The starting design is an antibody Fv directed at a bacterial glutaredoxin. All structures and outcomes here are computed rather than measured, and each change in binding reflects how a structure prediction model rates that variant's interface.

Target sequence: MKKVTVYTMNCCPYCTAAKKLLQQKGLTFEEVLVAEDDDATWKRLEKETGFKSMPQIFIGEKFVGGYTELARLDQSGELDELVK

Starting design: VH: QVQLVQSGGEVKKPGASVKVSCKASGYTFTDYLLSWVRQAPGQGLEWMGWIIPHVELTNYEQKFQGRVTMTTDTSTGTAYMELRSLTSDDTAVYYCARFPLEEDEEVPPDERGVWGQGTTVTVSS VL: DIQLTQSPDSLAVSLGERATINCKSSQSLNSYLYFLGFLAWYQQKPGQPPKLLIYWASTRASGVPDRFSGSGSGTDFTLTISSLQAEDVAVYYCQQLGSRPPTFGGGTKVDIK

Predicted starting complex, target first:
Amino acid sequence: MKKVTVYTMNCCPYCTAAKKLLQQKGLTFEEVLVAEDDDATWKRLEKETGFKSMPQIFIGEKFVGGYTELARLDQSGELDELVK
Amino acid sequence: QVQLVQSGGEVKKPGASVKVSCKASGYTFTDYLLSWVRQAPGQGLEWMGWIIPHVELTNYEQKFQGRVTMTTDTSTGTAYMELRSLTSDDTAVYYCARFPLEEDEEVPPDERGVWGQGTTVTVSS
Amino acid sequence: DIQLTQSPDSLAVSLGERATINCKSSQSLNSYLYFLGFLAWYQQKPGQPPKLLIYWASTRASGVPDRFSGSGSGTDFTLTISSLQAEDVAVYYCQQLGSRPPTFGGGTKVDIK
């Protein structure tokens, strides 16, 4: 099983939803909570992924997107393949 | 166009339950948080809770915990809010709404902050 | 919970004049990197649902006239109607989305003087 990493922030409903989706799938994950004033991490993530919002989700080294992208991968069955 | 269309008004007696529906169209229903808000006559807006349909993740306001159940039927794109043990204090217009959250930055501008038309629930003996 | 206090509770403004509505939060609503604040403004007319005017403190929603503007950050936010029109008679609500649970201000009724 590849490692799943979820970058999150406080007061983020879709961050909570992403974690719940992974838990419902029986997938373990590492949560990296990013403080609102952690400019360096926010800027690094935006540069690396192109995303300006949370959550930001990685499977292994692959960026798969935020909650919407994770949910679509789950609905298509592709998430099960990506984590193998 | 994003639309949220709610079920019709209801008159209930104290102690009964009410179940309000909210049919969504014009967006991918399962992807987005949907909130329920009520407004008593002449009063302000009161958040009741939200649901994210795909995972059925719910979060209820404390005062409704134990009395409210929010569910979805993803095959029809419909959300439901059931409020039990009604009292006259529950007389209100009930709304479903898609709030303009930060995660929605890539959503087209005309799809942000959409509200249903409201469902009047009157609780009287 | 974050409380939002709107002021005034009501105001009367002559047609064509400026109306100013304030919303103060009990805690800061700032986002450091992506958003000027998780604050929205709604207009509500009798018998209608709320209509989104402003989101992220200062961004106008689609189709909202230029006379509506939002400003502020931290704990202090303002909705301004630069030239009041007859159709602007309504109750206005602020809403915070920066902390759970989301909360609303108590509303400000705007009438024509």
């Amino acid at each position: 099983m590849k490692k799943v990493t979820v970058y999150t922030m406080n007061c983020c409903p879709y961050c909570t939803a992403a974690k719940k989706l992974l838990q419902q799938k029986g997938l373990t994950f590492e949560e990296v909570l990013v403080a609102e004033d952690d400019d360096a991490t926010w800027k690094r993530l935006e540069k690396e992924t192109g995303f300006k919002s949370m959550p930001q989700i990685f499977i292994g080294e692959k960026f798969v997107g935020g909650y919407t992208e994770l949910a679509r991968l789950d609905q298509s069955g592709e998430l099960d393949e990506l984590v193998k | 166009q994003v639309q949220l269309v709610q079920s019709g008004g209801e008159v209930k007696k104290p102690g009964a339950s009410v179940k309000v529906s909210c049919k969504a169209s014009g967006y991918t229903f399962t992807d987005y948080l949907l909130s329920w808000v009520r407004q008593a006559p002449g009063q302000g807006l009161e958040w009741m809770g939200w649901i994210i349909p795909h995972v059925e993740l719910t979060n209820y306001e404390q005062k409704f915990q134990g009395r409210v159940t929010m569910t979805t039927d993803t095959s029809t794109g419909t959300a439901y809010m059931e409020l039990r043990s009604l009292t006259s204090d529950d007389t209100a217009v009930y709304y479903c709404a898609r709030f303009p959250l930060e995660e929605d930055e890539e959503v087209p501008p005309d799809e942000r902050g959409v509200w249903g038309q409201g469902t009047t629930v009157t609780v009287s003996s | 919970d974050i409380q939002l206090t709107q002021s005034p509770d009501s105001l009367a403004v002559s047609l064509g004049e400026r109306a100013t509505i304030n919303c103060k939060s009990s805690q800061s609503l700032n986002s450091y990197l992506y958003f000027l604040g998780f604050l929205a403004w709604y207009q509500q007319k009798p018998g209608q649902p709320p209509k989104l005017l402003i989101y992220w403190a200062s961004t106008r929603a689609s189709g909202v006239p230029d006379r509506f503007s939002g400003s502020g950050s931290g704990t202090d936010f303002t909705l301004t109607i630069s030239s009041l029109q007859a159709e602007d008679v309504a109750v206005y609500y602020c809403q915070q989305l920066g902390s759970r649970p989301p909360t609303f201000g108590g509303g400000t009724k705007v009438d024509i003087k």

Heavy- and light-chain residues carry the prefixes H: and L:, and target residues carry none. Numbering is sequential along each chain and follows no antibody scheme.

The heavy chain sits against a helical face of the target. H:Leu33 and H:Trp50 meet Pro13, while H:Leu33, H:Ile52, H:Leu101 and H:Glu103 surround Tyr14. In CDR-H2, H:His54, H:Val55 and H:Leu57 cover a patch that includes Thr16, Ala17, Lys20, Leu21 and Ala71. In CDR-H1, H:Asp31 forms a salt bridge with Arg72. The light chain reaches a separate, largely acidic region around Glu36, Asp39 and Trp42 through CDR-L1.

## Trial 1

H:Glu103→Asp with L:Tyr32→Ser leaves predicted binding essentially unchanged. The shorter acid in CDR-H3 stays against Tyr14 and adds a backbone hydrogen bond to Ser53. In CDR-L1, the ring's packing against Glu36 and Asp37 gives way to hydrogen bonds with Asp39 and the Glu36 backbone, apparently an even exchange. Neither substitution is kept.

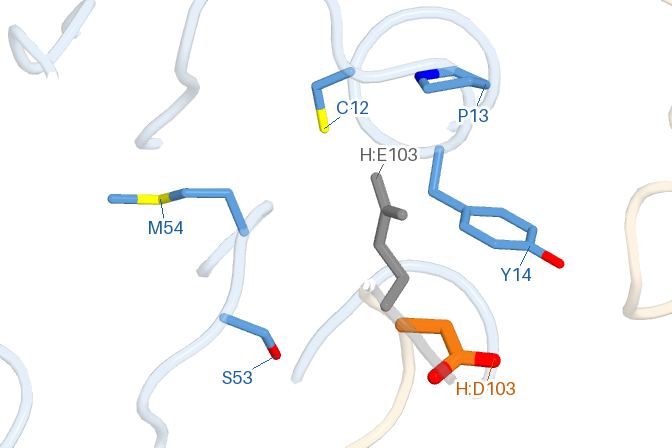
H:Glu103→Asp near Tyr14 and Ser53, with the old side chain in gray, the new one in orange and target residues in blue. Throughout, dashed lines are the polar contacts of just the one model drawn; the text follows the consensus of the predictions, so the two can differ.

## Trial 2

With H:Thr28→Asn and L:Gly37→Arg, the variant ranks better and becomes the best design so far. The CDR-H1 asparagine grazes Gln75 as well as Arg72, and the CDR-L1 arginine just reaches Lys52, where glycine had no lasting contact. These marginal contacts do not explain the gain or show which substitution supplies it.

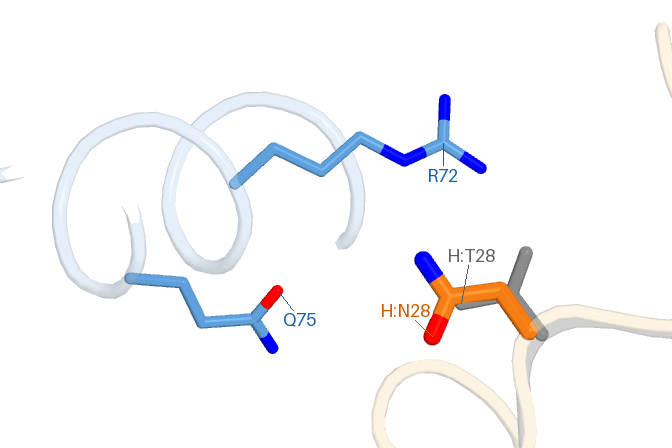
H:Thr28→Asn beside Arg72 and Gln75.

## Trial 3

H:Leu57→Asn brings a large predicted loss and is discarded. The leucine lies across Thr16, Ala17 and Lys20, whose methyl and methylene groups offer a nonpolar surface. With asparagine, the model cannot place the antibody reliably. A polar amide is probably a poor cover for this patch.

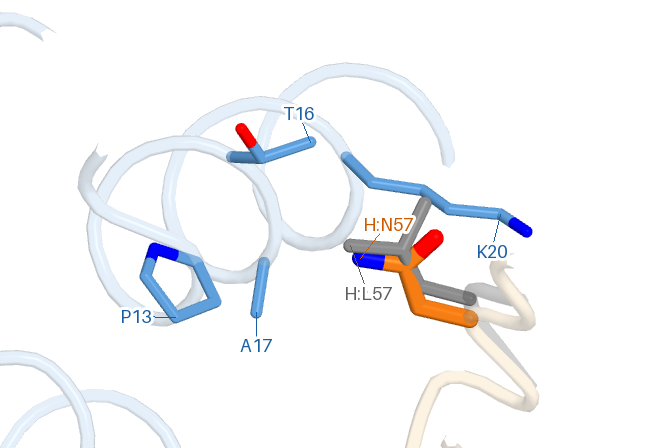
H:Leu57→Asn with Thr16, Ala17 and Lys20.

## Trial 4

L:Arg37→Asp ranks about level with the best design so far, so arginine stays. The glancing contact with Lys52 disappears, and several heavy-chain contacts shift. Tolerance of a charge reversal suggests that the gain in trial 2 does not depend on a positive charge here.

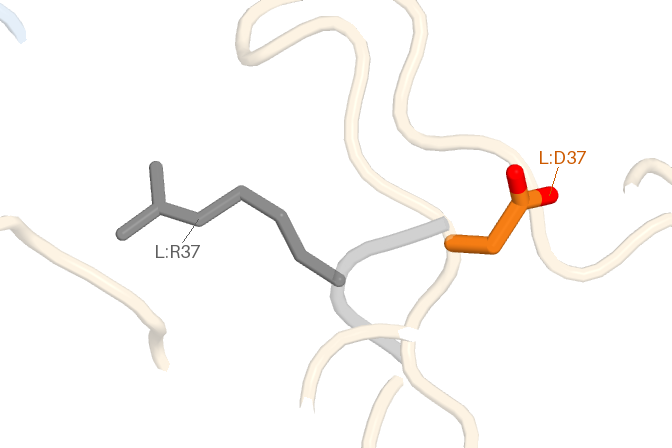
L:Arg37→Asp, with the old binder laid onto the new pose and no target residue near enough to draw.

## Trial 5

H:Val55→Ala comes out behind in the prediction and is dropped. Valine fits against Ala17, Lys20 and Leu21 and makes backbone hydrogen bonds to Lys20 and Gln24; alanine retains only the bond to Lys20. Its neighbours also loosen, H:Ile52 leaving Ala17 and H:His54 leaving Leu21. The branched side chain seems to help seat CDR-H2 on the helix.

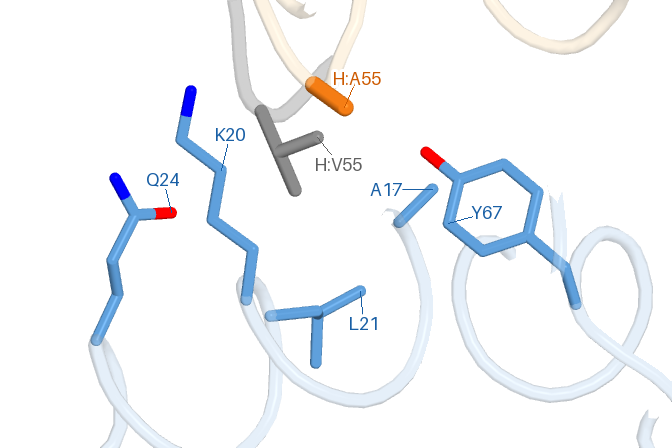
H:Val55→Ala with Ala17, Lys20, Leu21 and Gln24.

## Trial 6

Combining H:Leu33→Ser, H:His54→Asn, H:Leu101→Ser and H:Asp104→Ser makes the design far less likely to bind, by the model, and none is retained. Beforehand, both leucines contact Tyr14, the histidine rests against Leu21, Ala71 and Gln75, and the aspartate skims Thr68. The new pose is too uncertain for contacts to be read. Lost nonpolar cover around Tyr14 is a plausible cause, but the individual effects cannot be separated.

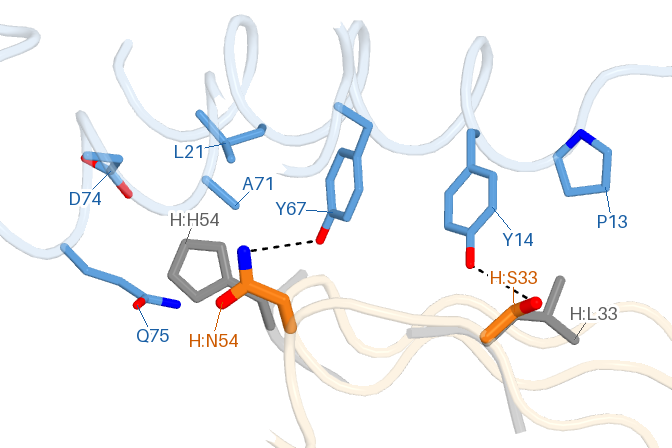
H:His54→Asn and H:Leu33→Ser with Pro13, Tyr14, Leu21, Ala71 and Gln75.

## Trial 7

H:Asp31→Ile gives a large predicted gain and is carried forward. Aspartate makes a salt bridge with Arg72 and a hydrogen bond to Gln75, whereas isoleucine nestles against Thr68, Ala71 and Gln75. Nearby, H:Asn28 gains a hydrogen bond to Gln75, and H:His54 loses its contact with that residue. An exposed salt bridge often yields little because water competes for both partners, so burying the nonpolar parts of this helix is probably worth more.

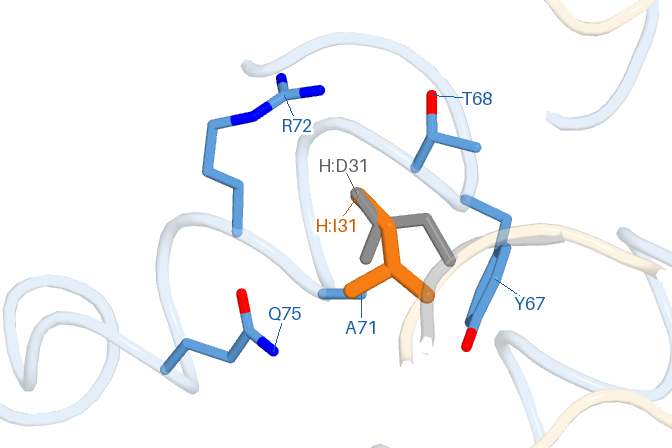
H:Asp31→Ile with Thr68, Ala71, Arg72 and Gln75.

## Trial 8

Predicted binding is effectively unchanged by L:Ser99→Thr, which is not adopted. Neither residue at this CDR-L3 position holds a contact with the target. A backbone hydrogen bond appears between H:Ile31 and Tyr67, without evident benefit.

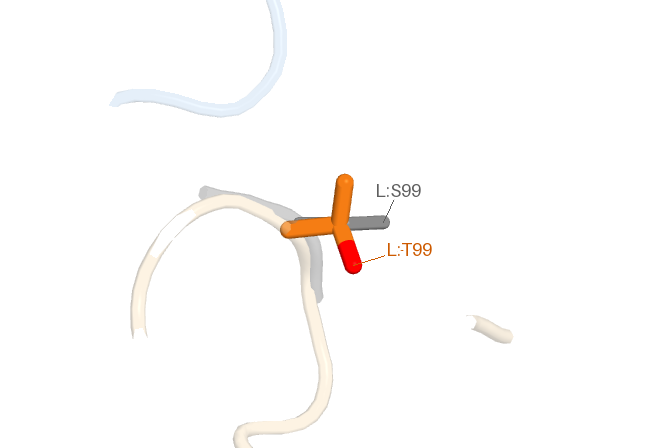
L:Ser99→Thr, with no target residue close enough to show.

## Trial 9

A variant carrying H:Tyr32→Gly, H:Val55→Asp, H:Glu102→Val and L:Tyr32→Phe ranks far worse and is set aside. Glycine gives up the packing of H:Tyr32 against Thr68 and its hydrogen bond to Arg72. H:Asp55 keeps Lys20 but loses Ala17 and Leu21, while H:Val102 and L:Phe32 only brush the target. A charge beside the nonpolar patch is likely costly, in keeping with trial 5, though any of these substitutions may contribute.

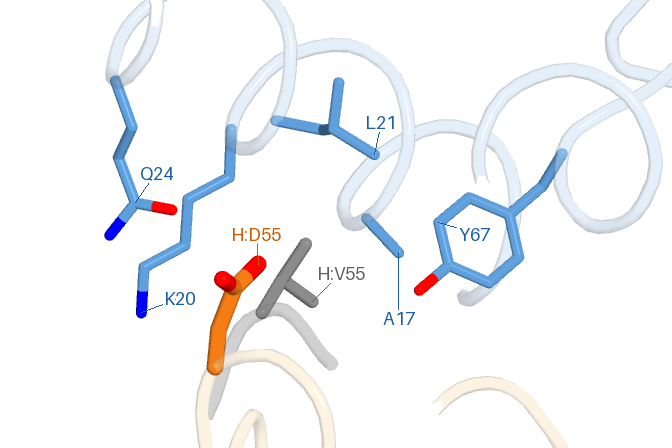
H:Val55→Asp with Ala17, Lys20, Leu21 and Gln24.

## Trial 10

H:Val55→Met together with H:Leu57→Val sharply reduces predicted binding, and the pair is rejected. Methionine contacts Lys20, Leu21 and Gln24, but the Ala17 contact and the backbone hydrogen bonds are gone. The shorter H:Val57 no longer reaches Lys20, and H:His54 comes away from Ala71. Both replacements are hydrophobic, which suggests that shape matters at one or both positions.

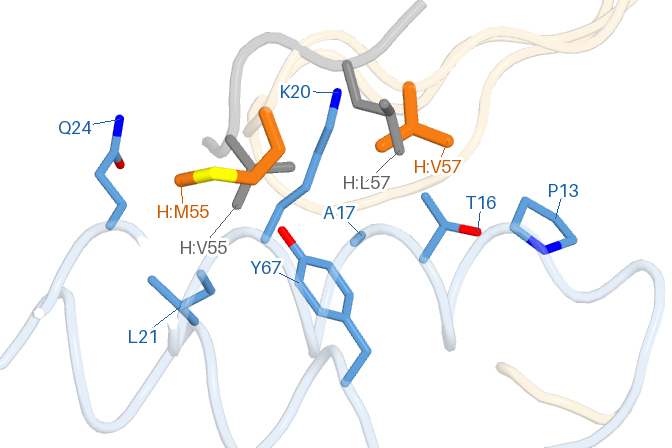
H:Val55→Met and H:Leu57→Val with Thr16, Ala17, Lys20, Leu21 and Gln24.

## Trial 11

H:Leu33→Phe ranks worse, so leucine remains. The ring still lies against Pro13 and Tyr14, but the backbone hydrogen bond to Tyr14 is lost, as is the contact between H:His54 and Ala71. The added bulk may push the backbone out of position, and a new hydrogen bond from H:Glu106 to Thr68 apparently does not compensate.

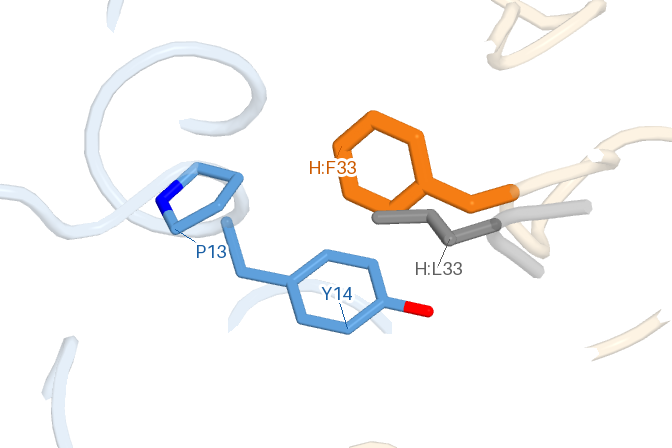
H:Leu33→Phe beside Pro13 and Tyr14.

## Trial 12

L:Tyr32→Thr comes out about even in the prediction and is not kept. In the best design so far, the tyrosine leans on Met9, Glu36 and Trp42; threonine meets Asp39 instead. As in trial 1, a small hydroxyl-bearing residue seems able to stand in for the ring.

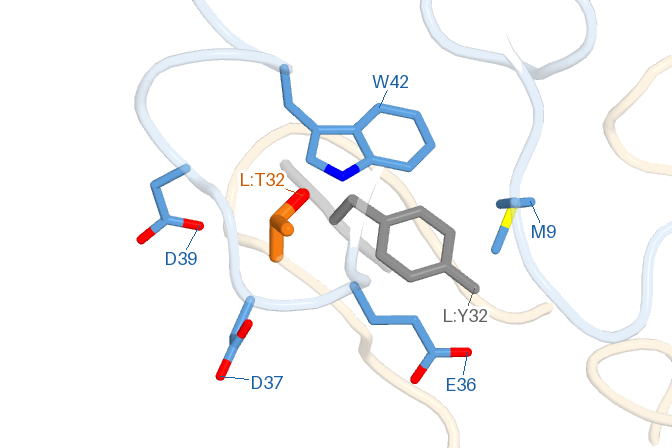
L:Tyr32→Thr with Met9, Glu36, Asp39 and Trp42.

## Trial 13

H:Pro109→Asp and L:Arg100→Tyr together produce no clear predicted gain or loss, and both are left behind. The CDR-H3 position has no stable target contact before or after. In CDR-L3, tyrosine settles against Pro13, whereas arginine only grazes Cys11. Meanwhile H:Ile31 loses Gln75, which may offset the added contact.

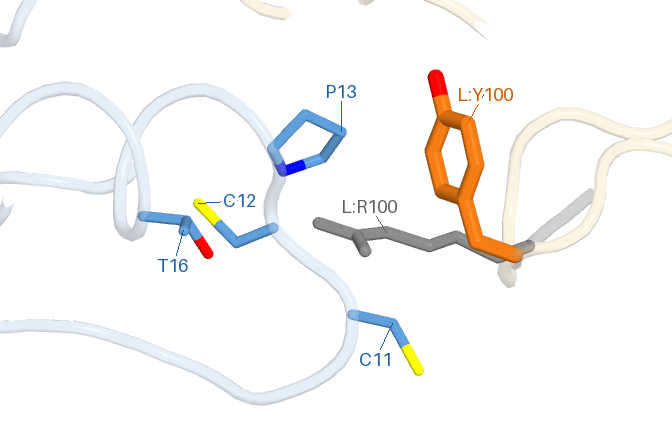
L:Arg100→Tyr near Cys11, Cys12, Pro13 and Thr16.

## Trial 14

With L:Tyr32→Met and L:Arg37→Asp, the design is less likely to bind, by the model, and is dropped. Methionine makes only faint contact with Met9, Asn10 and Glu36, and lacks the Asp39 contact of serine or threonine. Aspartate abandons Lys52, against which the arginine now rests. The same charge reversal is neutral in trial 4, so methionine may be responsible, but the pairing or the changed background could also matter.

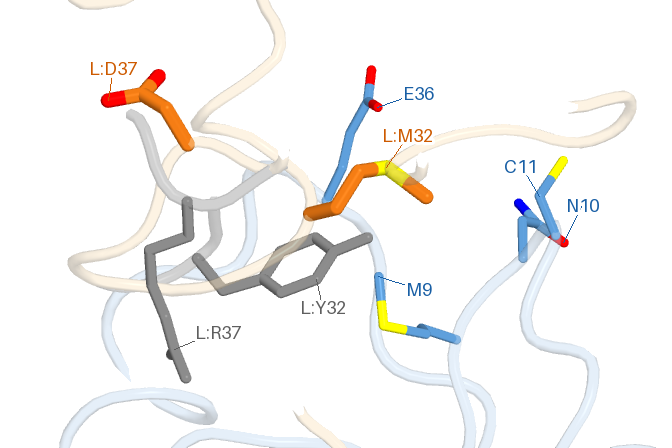
L:Tyr32→Met and L:Arg37→Asp, with the old binder laid onto the new pose and Met9, Asn10, Cys11 and Glu36 drawn.

## Trial 15

H:Leu57→Pro falls far behind in the prediction and is discarded. Proline keeps Ala17 but loses Thr16 and Lys20, and the backbone hydrogen bond between H:Val55 and Gln24 disappears. Its ring has less reach than leucine and restricts the backbone, so it probably both uncovers the patch and disturbs the loop.

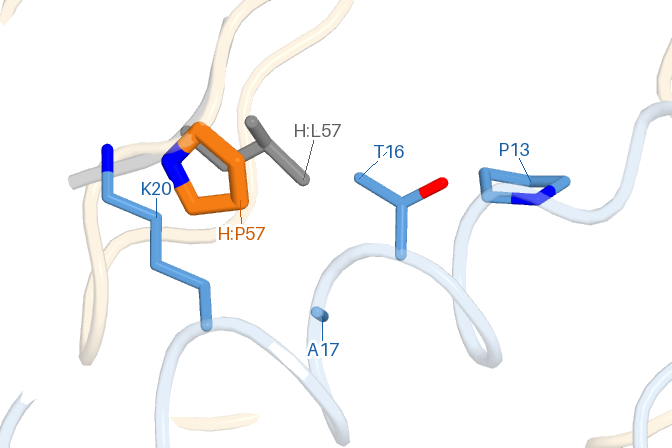
H:Leu57→Pro with Thr16, Ala17 and Lys20.

## Trial 16

H:His54→Leu, H:Glu103→Asp, L:Tyr32→Ser and L:Arg100→Gly jointly improve predicted binding, and all enter the best design so far. Leucine keeps the histidine's contacts with Leu21 and Ala71 while giving up a hydrogen bond to Asp74. H:Asp103 lies against Ser53 instead of Tyr14, which gains a hydrogen bond from H:Glu102. L:Ser32 trades the ring's packing for a hydrogen bond to Asp39, and L:Gly100 remains at the fringe of Cys11.

The substitutions shared with trial 1 are neutral there, hinting that leucine or glycine matters here. Leucine suits its nonpolar neighbours, but no variant isolates its effect.

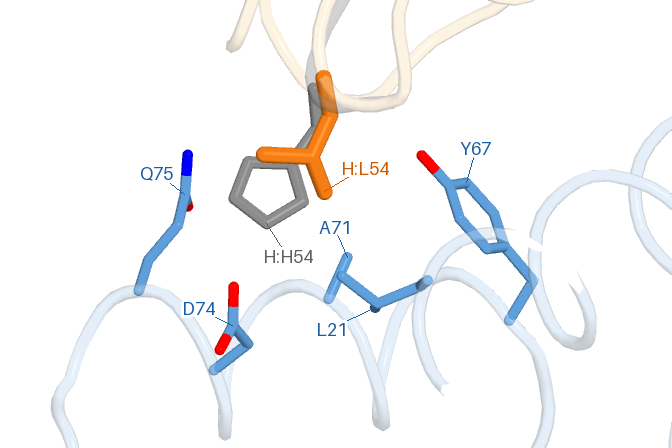
H:His54→Leu with Leu21, Ala71 and Asp74.

## Trial 17

L:Leu33→Ile ranks much the same and is not adopted. Although this CDR-L1 position touches Asp39 in the starting design, neither isomer now engages the target consistently, which probably explains the indifference.

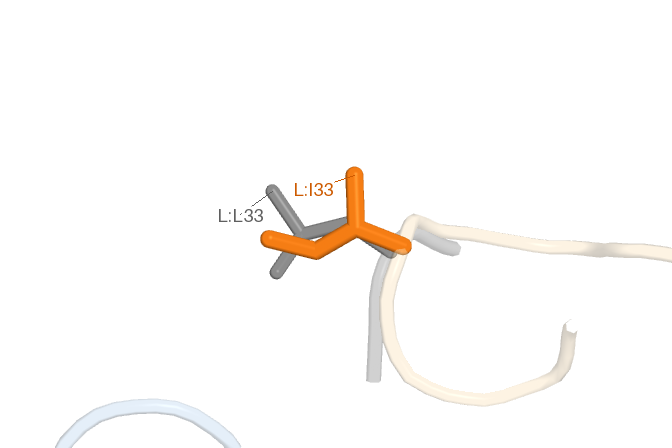
L:Leu33→Ile, with no target residue within drawing range.

## The final design

The design from trial 16 is the best overall. It ranks far better than the start, and its interface is predicted with confidence. It carries H:Thr28→Asn, H:Asp31→Ile, H:His54→Leu, H:Glu103→Asp, L:Tyr32→Ser, L:Gly37→Arg and L:Arg100→Gly.

Final design: VH: QVQLVQSGGEVKKPGASVKVSCKASGYNFTIYLLSWVRQAPGQGLEWMGWIIPLVELTNYEQKFQGRVTMTTDTSTGTAYMELRSLTSDDTAVYYCARFPLEDDEEVPPDERGVWGQGTTVTVSS VL: DIQLTQSPDSLAVSLGERATINCKSSQSLNSSLYFLRFLAWYQQKPGQPPKLLIYWASTRASGVPDRFSGSGSGTDFTLTISSLQAEDVAVYYCQQLGSGPPTFGGGTKVDIK

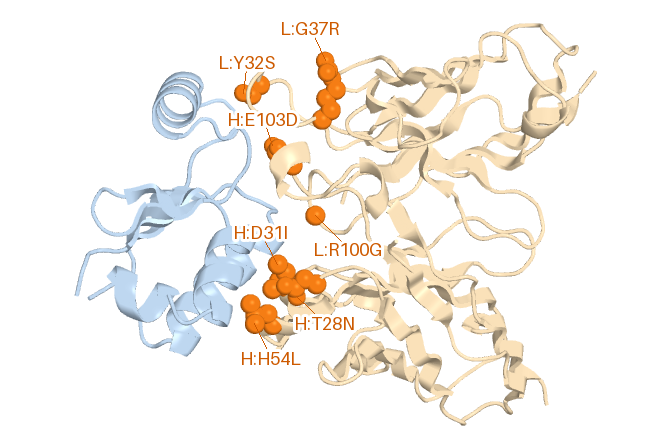
The whole final complex, with the target in pale blue, the binder in pale orange and side chains that differ from the start as orange spheres.

Against this target, the predictions favor closely fitted aliphatic side chains in CDR-H1 and CDR-H2. The clearest case is H:Ile31 over Thr68 and Ala71, preferred to an aspartate even at the cost of a salt bridge. H:Val55 and H:Leu57 cover the patch formed by Thr16, Ala17, Lys20 and Leu21, while H:Leu33, supported by H:Trp50 and H:Ile52, holds Pro13 and Tyr14. H:Leu54 spans Leu21 and Ala71, though its own contribution is uncertain.

Around this core, the favored design places hydrogen-bonding side chains: H:Asn28 at Gln75, H:Tyr32 at Arg72, H:Glu102 at Tyr14 and L:Ser32 at Asp39. The light chain is more tolerant, with tyrosine or threonine serving about as well as L:Ser32, although L:Met32 paired with L:Asp37 is disfavored.

By the model, the main changes to avoid are shrinking H:Val55, enlarging H:Leu33 to an aromatic ring, replacing H:Leu57 with proline, and introducing polar or charged residues into the nonpolar core. Even hydrophobic replacements there can reduce predicted binding, so size, branching and the existing backbone hydrogen bonds all appear worth preserving.